Side-chain changes in a minibinder against an aldo/keto reductase

A loop tryptophan, next to a histidine at the end of a beta strand, marks the site on this target, an aldo/keto reductase family oxidoreductase from Lactobacillales. The binder is a 76-residue minibinder. All structures and binding effects described here are computed, and only experiments could confirm them.

Target sequence: MQTDYIDLMLIHWVVSDYEGTYQALQEAYQAGQLKAIGLSNFNQEQIKGILAKFSVKPAVLQNEMHVFQQQVAMRQFCHENDIQFESWAPFGEGKENIFNHPLLTTIGSRYHKTAAQVILRFLLQEGVVAIPKSANSERMKQNFEVFDFELSAKDMEAIRQLDRGHGLFGWNE

Starting binder sequence: MIYHFEPRDGKLYMVVEDDDGNITETELTKKSLEELAEKYKDKALGIALRLLLKEYEEGKIPKNNPDFPPYTVYQN

Predicted structure:
Amino acid sequence: MQTDYIDLMLIHWVVSDYEGTYQALQEAYQAGQLKAIGLSNFNQEQIKGILAKFSVKPAVLQNEMHVFQQQVAMRQFCHENDIQFESWAPFGEGKENIFNHPLLTTIGSRYHKTAAQVILRFLLQEGVVAIPKSANSERMKQNFEVFDFELSAKDMEAIRQLDRGHGLFGWNE
Amino acid sequence: MIYHFEPRDGKLYMVVEDDDGNITETELTKKSLEELAEKYKDKALGIALRLLLKEYEEGKIPKNNPDFPPYTVYQN
């Protein structure tokens, strides 16, 4: 799933003066130079600080999300504040044997799909935009074949049980 | 188009990914920051470039900024 954001500027990670940076983006937004401001790799406390200090809300949060870190609390927070949650590293960059994970491959076999397709369909059914870090055209074509099946409630719940509540990359959690 | 910025070996680069995933890299100097910021003055990219130019003039990049510039820009 590709994002439709045009003229979007992100603060890509938390730098020491991220509030000063956000102020500059807010001024640009108010002047009509940006259509959206976004955040990436922020935790909930940092986003709350932005919301409390600035009148222009971030439109997007891009954080690590995959089956091992499902970001349940952050996604609820984003929903409550009209912030679009977007998943980076939806495949955990291949860590933890994600493409051959026994649960994901077992589920996939029932639908004649790969673990990657199961992961992307799970995110779609969770209402999450997935942003793969890089595209391989053959894998992207295969992964875009996720609109011809639907995971059952039982399979969705089984995948939710994979959540560890922490990330794989040591980023700001 | 996706734009982000990377310091490498005492230099600053603008990294551009097009819609097909092709990556191009351009070294940014004070002169090229000035030229590109003016060229893109009415675009989101221009905002990032003006912020970078200010940091460059303050002596913070490429040498004195311990963080990567945090800006990522999505625009046509």
């Amino acid at each position: 799933m590709q994002t439709d954001y045009i003229d979007l500027m992100l603060i890509h990670w938390v730098v020491s003066d991220y509030e000063g940076t956000y102020q500059a983006l807010q001024e640009a937004y108010q002047a009509g130079q940006l259509k959206a401001i976004g955040l990436s790799n922020f935790n909930q406390e940092q986003i709350k600080g932005i919301l409390a200090k600035f009148s222009v809300k971030p439109a997007v949060l891009q954080n690590e999300m995959h089956v091992f870190q499902q970001q349940v609390a952050m996604r609820q927070f984003c929903h409550e504040n009209d912030i679009q949650f977007e998943s980076w590293a939806p495949f955990g960059e291949g860590k933890e044997n994600i493409f051959n994970h026994p649960l994901l491959t077992t589920i996939g076999s029932r639908y004649h799909k790969t673990a990657a397709q199961v992961i992307l369909r799970f995110l779609l059914q969770e209402g999450v935009v997935a942003i793969p870090k890089s595209a391989n055209s053959e894998r992207m074509k295969q992964n875009f074949e996720v609109f011809d099946f639907e995971l059952s409630a039982k399979d969705m719940e089984a995948i939710r049980q994979l959540d560890r509540g922490h990330g794989l990359f040591g980023w700001n959690e | 188009m996706i734009y982000h910025f990377e310091p490498r070996d005492g230099k600053l680069y603008m990294v551009v990914e097009d819609d097909d995933g092709n990556i191009t890299e351009t070294e940014l100097t004070k002169k090229s920051l000035e030229e590109l910021a003016e060229k893109y003055k009415d675009k989101a990219l221009g905002i990032a470039l003006r912020l970078l130019l200010k940091e460059y003039e303050e002596g913070k990049i490429p040498k004195n900024n311990p963080d990567f510039p945090p800006y990522t820009v999505y625009q046509n």

Initially, the binder's fourth strand pairs with the target strand, with backbone hydrogen bonds from binder Pro70, Thr72 and Tyr74 to target His12, Leu10, Leu8 and Asp7. The binder's second helix lies against target Asp7, Met9 and the region from Ala24 to Leu34. Each variant is compared with the reference, the best design so far, beginning with this one. All changes are in the binder.

The first variant changes Leu51 to Met in the second helix and Thr72 to Phe in the fourth strand, and predicted affinity is lower. Thr72 hydrogen-bonds to target His12 and pairs with Leu10. In a shifted pose, Phe72 loses both interactions and lies against target Ile131 and Ala135, while residue 51 trades target Ala24 for Thr21. The bulky ring, which lacks a hydroxyl, may disturb the strand pairing.

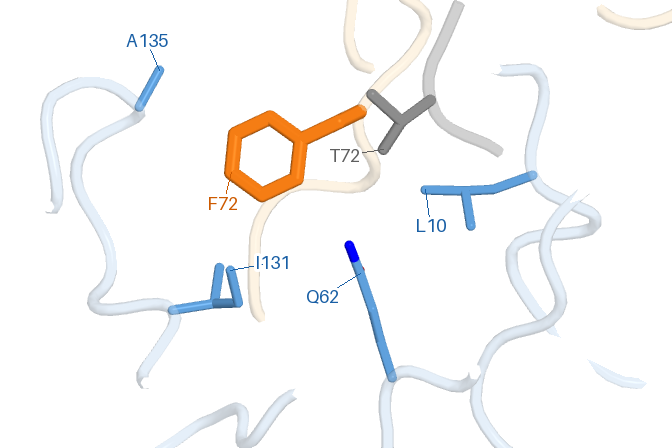
Thr72 to Phe near target Leu10, Gln62, Ile131 and Ala135, with the old side chain gray, the new one orange and target residues blue. Only one of the repeated predictions is pictured each time, with dashes for its possible hydrogen bonds; only those that persist from model to model count as bonds in the text.

Changing Ile47 to Met and Arg50 to Val, both helical, is predicted to diminish binding. Met47 keeps target Ala28 and Gln33 but gives up Met9 and Leu34, and Val50 loses the arginine's faint contact with Gln33. New hydrogen bonds from binder Asp67 to target Ser16 apparently do not compensate.

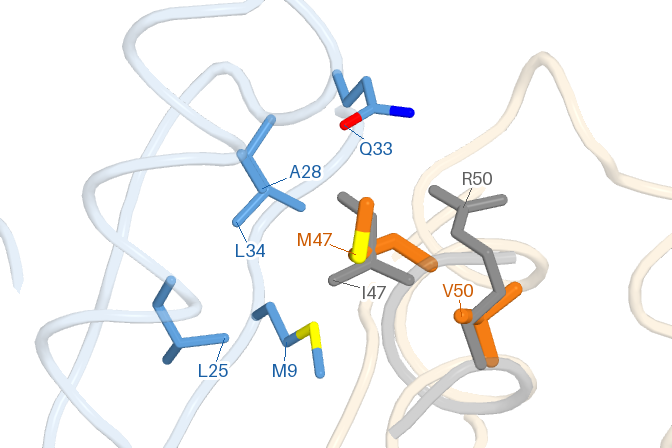
Ile47 to Met and Arg50 to Val, with target Met9, Ala28, Gln33 and Leu34.

With helix residue Ala44 changed to Arg and loop residue Asp67 to Glu, the modelled interaction gets weaker. Arg44 meets target Asp4 and Tyr5 where alanine met Asp7, and Glu67 hydrogen-bonds to target Ser16. The binder moves, however, drawing its Ile47 off target Met9, Ala28 and Leu34, perhaps to accommodate the long arginine.

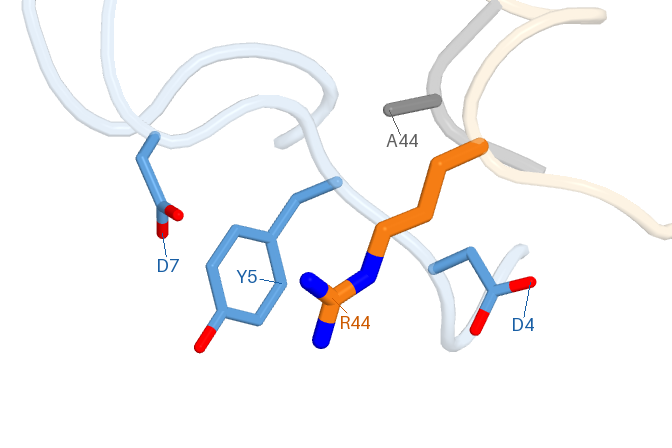
Ala44 to Arg, with target Asp4, Tyr5 and Asp7.

Tyr71 to Met and Gln75 to Arg, both in the pairing strand, give a much lower predicted affinity. No reliable binding arrangement emerges. In the reference, Tyr71 covers target Met9 and Thr21 while Gln75 only grazes Asp7, so losing the ring is one plausible cause.

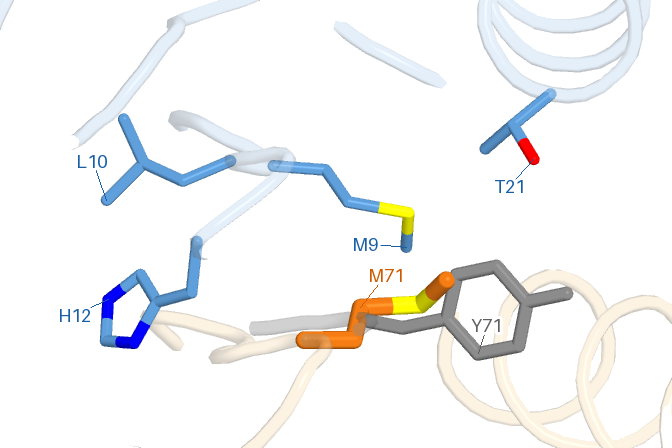
Tyr71 to Met, with target Met9, Leu10, His12 and Thr21.

Combining Ala44 to Arg with Ile47 to Leu is predicted to diminish binding sharply. The binder cannot be placed with confidence. Both changes reshape the helix face that rests on target Asp7, Met9, Ala28 and Leu34, but their effects cannot be separated.

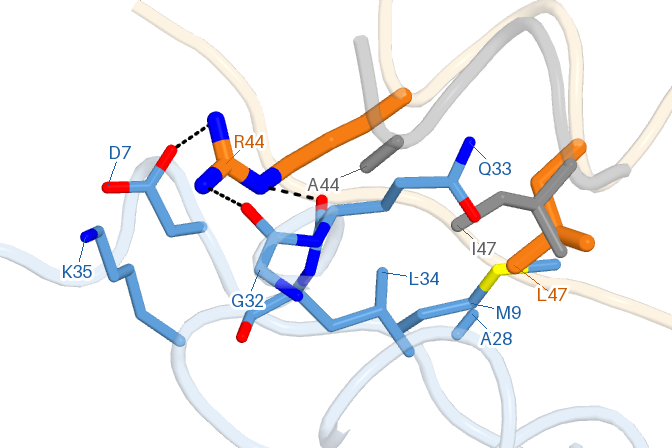
Ala44 to Arg and Ile47 to Leu, with target Asp7, Met9, Ala28, Gln33 and Leu34.

Arg50 to Tyr with Asp67 to Asn makes the modelled interaction weaker. Tyr50 finds no stable partner, whereas Asn67 settles against target Trp13, which the aspartate only brushed. These small differences in contact do not explain the result.

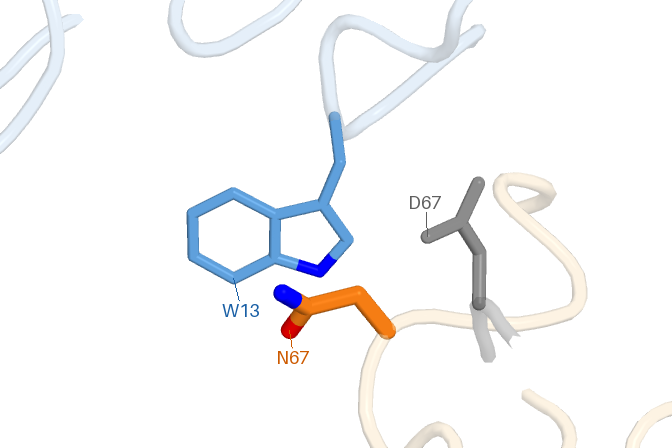
Asp67 to Asn beside target Trp13.

For Gly46 to Ser in the helix and Phe68 to Gln in the loop before the pairing strand, predicted affinity is higher. Gln68 lies against target Trp13, which phenylalanine scarcely reached, while residue 46 has no steady target contact in either form. The pose shifts: binder Lys43 and Ala44 engage target Asp4, the latter through a backbone hydrogen bond, and binder Ile47 leaves target Met9 and Leu34. Serine may steady the helix, and the flat amide may suit the indole ring. Both changes carry forward into the new reference, in which binder Gln75 also hydrogen-bonds to target Asp4 and the Tyr5 backbone.

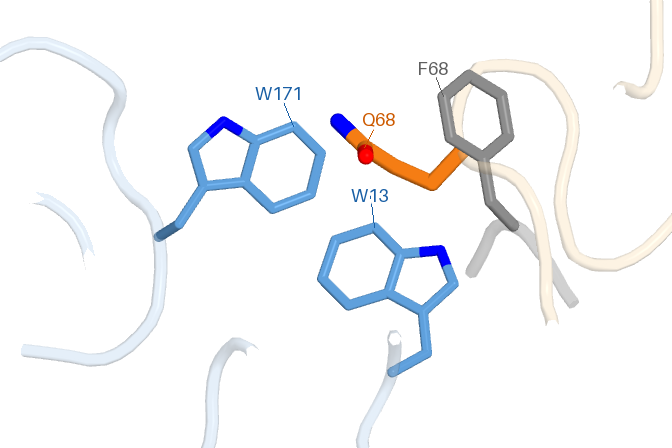
Phe68 to Gln, with target Trp13 and Trp171.

Changing Ala44 to Val and Ile47 to Thr lowers predicted affinity. Ala44 nestles against target Asp4, Tyr5 and Ile6, but Val44 sits by Asp7 and Leu34 and lacks the backbone bond to Asp4. Thr47 exchanges target Gln33 for Met9, and binder Lys43 also leaves Asp4. The shift seems to undo the anchoring at this loop.

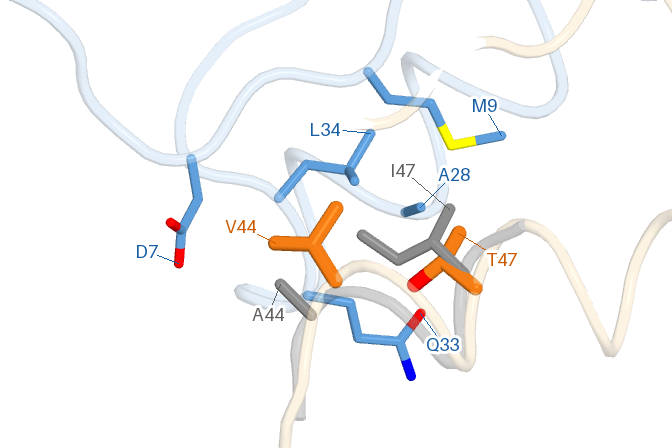
Ala44 to Val and Ile47 to Thr, with target Asp7, Met9, Ala28, Gln33 and Leu34.

The modelled interaction gets much weaker with His4 to Asn, in the binder's first strand, and Gln75 to Ala. Binder residue 4 has no steady target contact before or after. Alanine cannot make the glutamine's hydrogen bonds to target Asp4 and Tyr5, which is the likelier explanation.

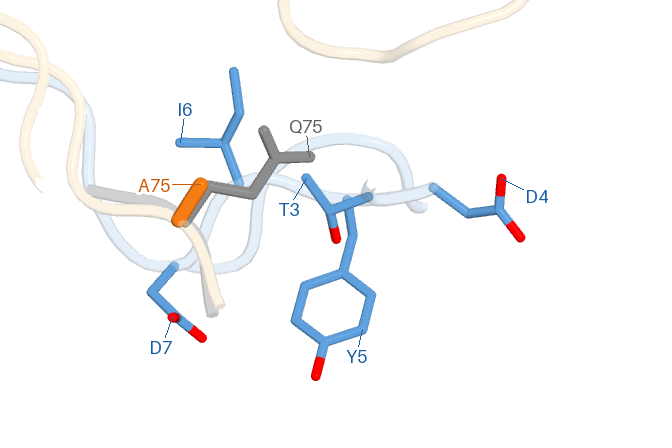
Gln75 to Ala, with target Asp4, Tyr5, Ile6 and Asp7.

Lys43 to Ser, in the loop before the helix, together with Leu51 to Arg is predicted to diminish binding greatly. No dependable pose is found. Serine removes a positive charge beside target Asp4, and arginine puts one where leucine lightly touches the largely nonpolar patch of target Met9, Thr21, Ala24 and Leu25. Either could be costly.

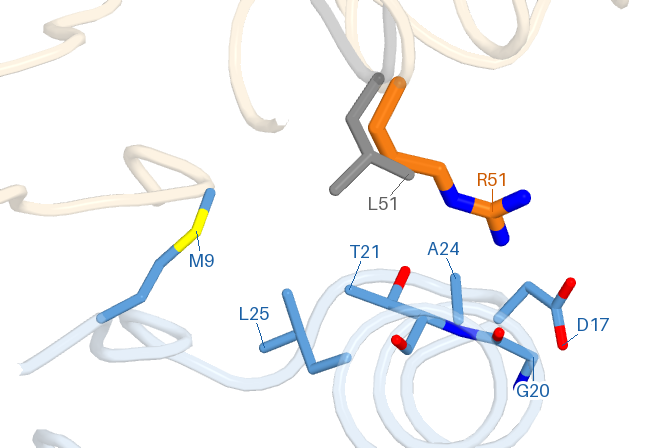
Leu51 to Arg, with target Met9, Thr21, Ala24 and Leu25.

Predicted affinity is lower when Ala48 changes to Val and Gln75 to Leu. Val48 stays on target Met9, as alanine did. Leu75 forfeits the bonds to target Asp4 and Tyr5 but contacts Ile6, and binder Asn76 gains a hydrogen bond to Tyr5, which may partly cushion the loss.

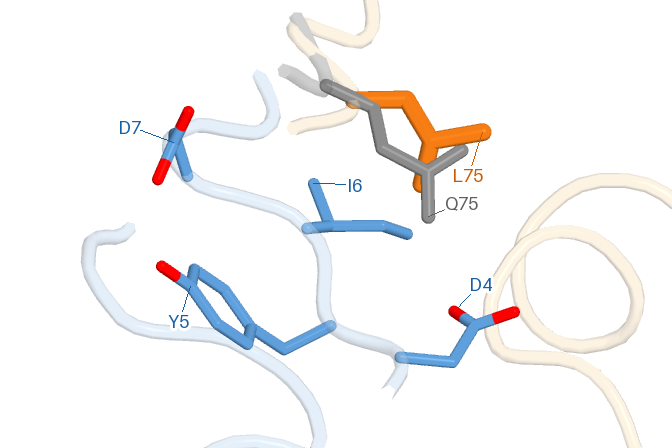
Gln75 to Leu, with target Asp4, Tyr5, Ile6 and Asp7.

Gln68 to Asp with Gln75 to Pro leaves the modelled interaction far weaker. The complex has no well-defined arrangement. Aspartate replaces the neutral amide beside target Trp13 with a charge, while proline removes the side chain that bonds to target Asp4 and Tyr5 and could distort the strand.

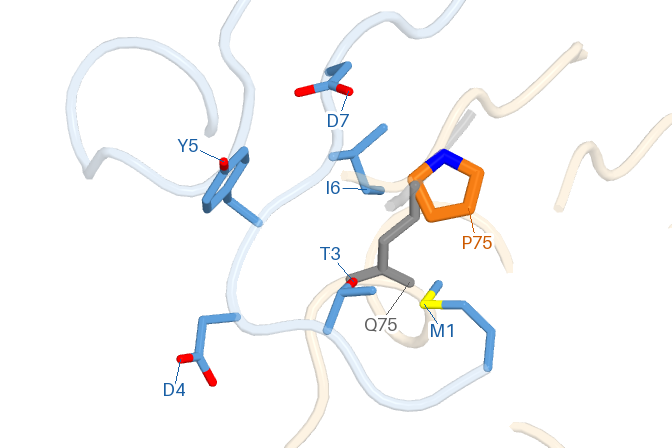
Gln75 to Pro, with target Asp4, Tyr5, Ile6 and Asp7.

Pairing Ala44 to Val with Leu51 to Pro is predicted to diminish binding severely. The binder's placement becomes uncertain. Valine may crowd target Asp4, Tyr5 and Ile6, and proline, lacking a backbone amide hydrogen, probably disrupts the helix that faces the target.

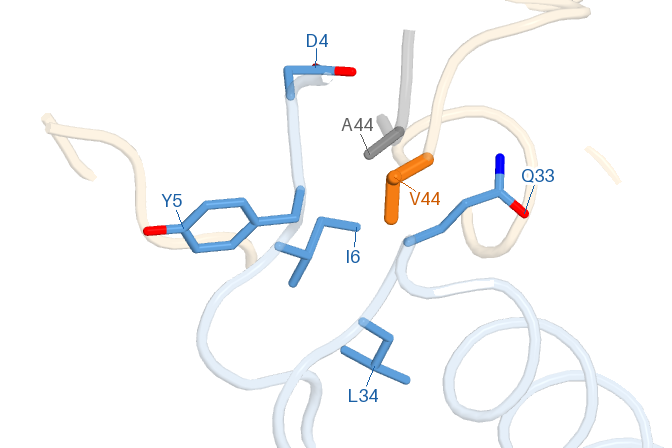
Ala44 to Val, laid onto the reference pose, with target Asp4, Tyr5 and Ile6.

With Leu51 to Phe and Tyr74 to Asp, predicted affinity is far lower. Again no pose can be trusted. Tyr74 pairs with target Asp7 and Leu8 and covers Leu8 and Leu10, so aspartate would set a charge against hydrophobic side chains and near an acidic one. The larger ring at binder position 51 may add to the penalty.

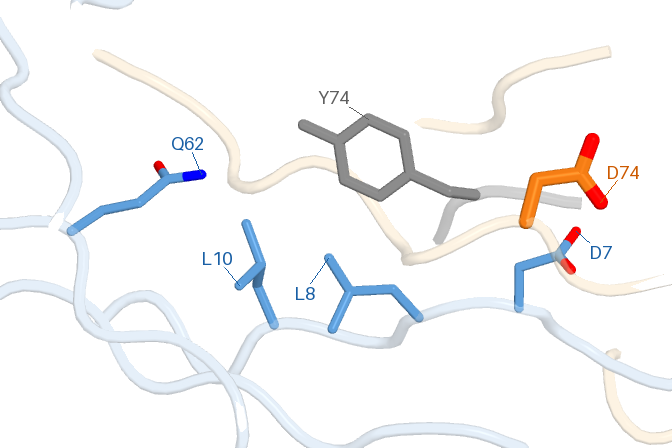
Tyr74 to Asp, laid onto the reference pose, with target Asp7, Leu8, Leu10 and Gln62.

The loop change Asn65 to Leu, made with Gln75 to Ser, weakens the modelled interaction considerably. Leu65 gains contact with target Trp13, but in the shifted pose binder Gln68 leaves that ring and Lys43 leaves target Asp4. Ser75, although polar, seems too short to bond to target Asp4 and Tyr5, and merely skims Asp7.

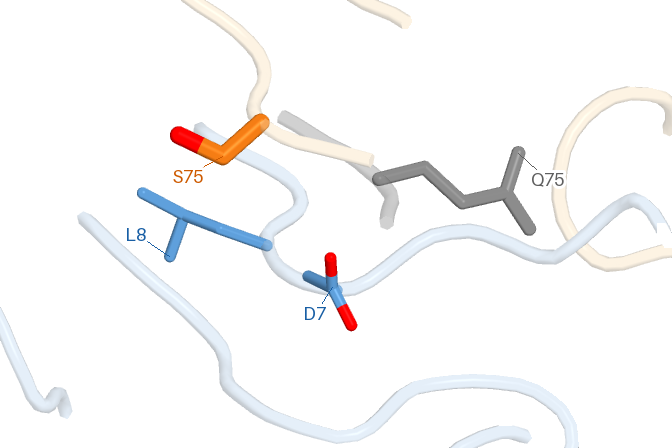
Gln75 to Ser, with target Asp7 and Leu8.

Lys43 to Glu and Tyr71 to Leu are together predicted to diminish binding markedly. Glu43 brings a negative charge close to target Asp4, where repulsion is expected. Leu71 gives up the tyrosine's packing on target Met9, Ile11 and Thr21 for glancing contacts, and binder Gln75 loses hold of target Tyr5.

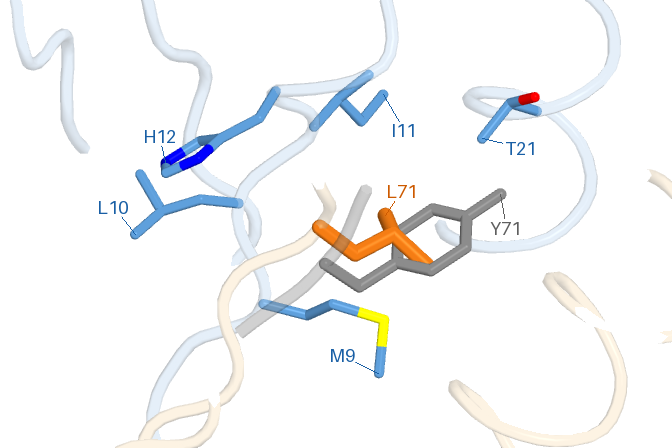
Tyr71 to Leu, with target Met9, Ile11, His12 and Thr21.

Changing both Ala44 and Ala48 to Leu yields a much lower predicted affinity. No convincing complex forms. These alanines sit against target Asp4 to Ile6 and Met9, respectively, and larger side chains probably hold the helix away from that surface.

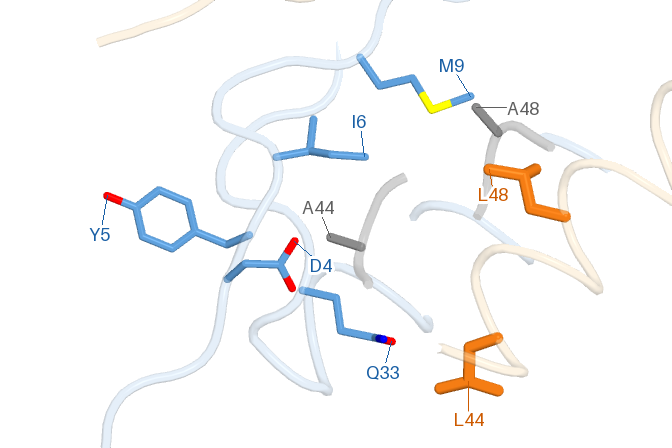
Ala44 to Leu and Ala48 to Leu, laid onto the reference pose, with target Asp4, Tyr5, Ile6 and Met9.

Lys60 to Gln, in a loop, with Pro70 to Leu, in the pairing strand, is predicted to boost binding. Gln60 hydrogen-bonds to target Ser16, which lysine hardly touched. Leu70 preserves the backbone bond with target His12 and adds hydrophobic packing on Trp13, while binder Leu51 settles onto target Thr21. Either change may contribute, and both are kept.

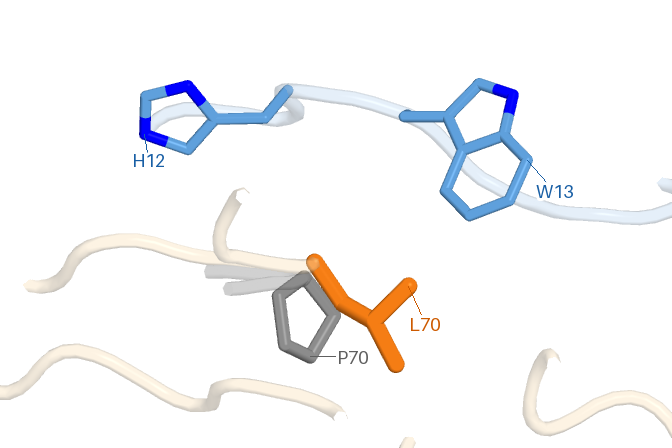
Pro70 to Leu, with target His12 and Trp13.

This variant is the best design overall, carrying Gly46 to Ser, Lys60 to Gln, Phe68 to Gln and Pro70 to Leu. Its predicted affinity is much higher than that of the starting binder, and its interface is modelled with confidence.

Final binder sequence: MIYHFEPRDGKLYMVVEDDDGNITETELTKKSLEELAEKYKDKALSIALRLLLKEYEEGQIPKNNPDQPLYTVYQN

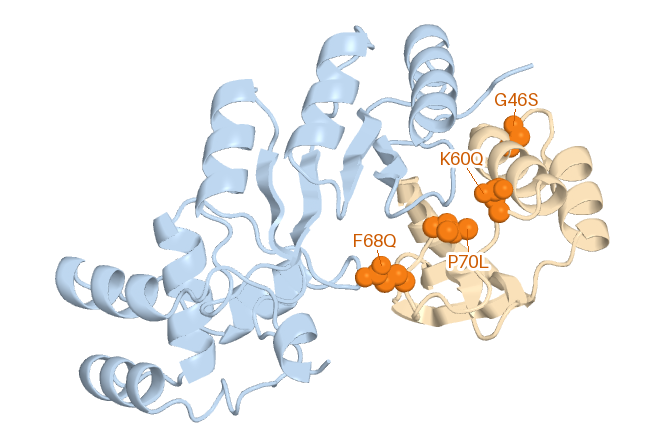
The final complex, with the target pale blue, the binder pale orange and side chains that differ from the start as orange spheres.

Because every variant combines two changes, preferences at single positions remain inferences. The predictions favor a binder strand that pairs with target Asp7 to His12, with tyrosines at binder positions 71 and 74 covering target Met9, Ile11 and Thr21 and the leucines at 8 and 10, respectively. A small hydroxyl side chain at binder position 72 suits target His12. Around target Asp4 and Tyr5, they favor a positive charge at binder position 43 and the long amide of Gln75. On the binder helix, they favor small alanines at 44 and 48 and the hydrophobic Ile47 and Leu51. Target Trp13 appears to welcome nonpolar packing from binder Leu70, and target Ser16 a hydrogen bond from binder Gln60.

The predictions argue against added bulk at binder positions 44 and 48, proline in the helix, acidic side chains near target Asp4 or Asp7, and loss of either tyrosine ring or of Gln75. New peripheral contacts seem to offer little when the strand pairing or helix packing suffers.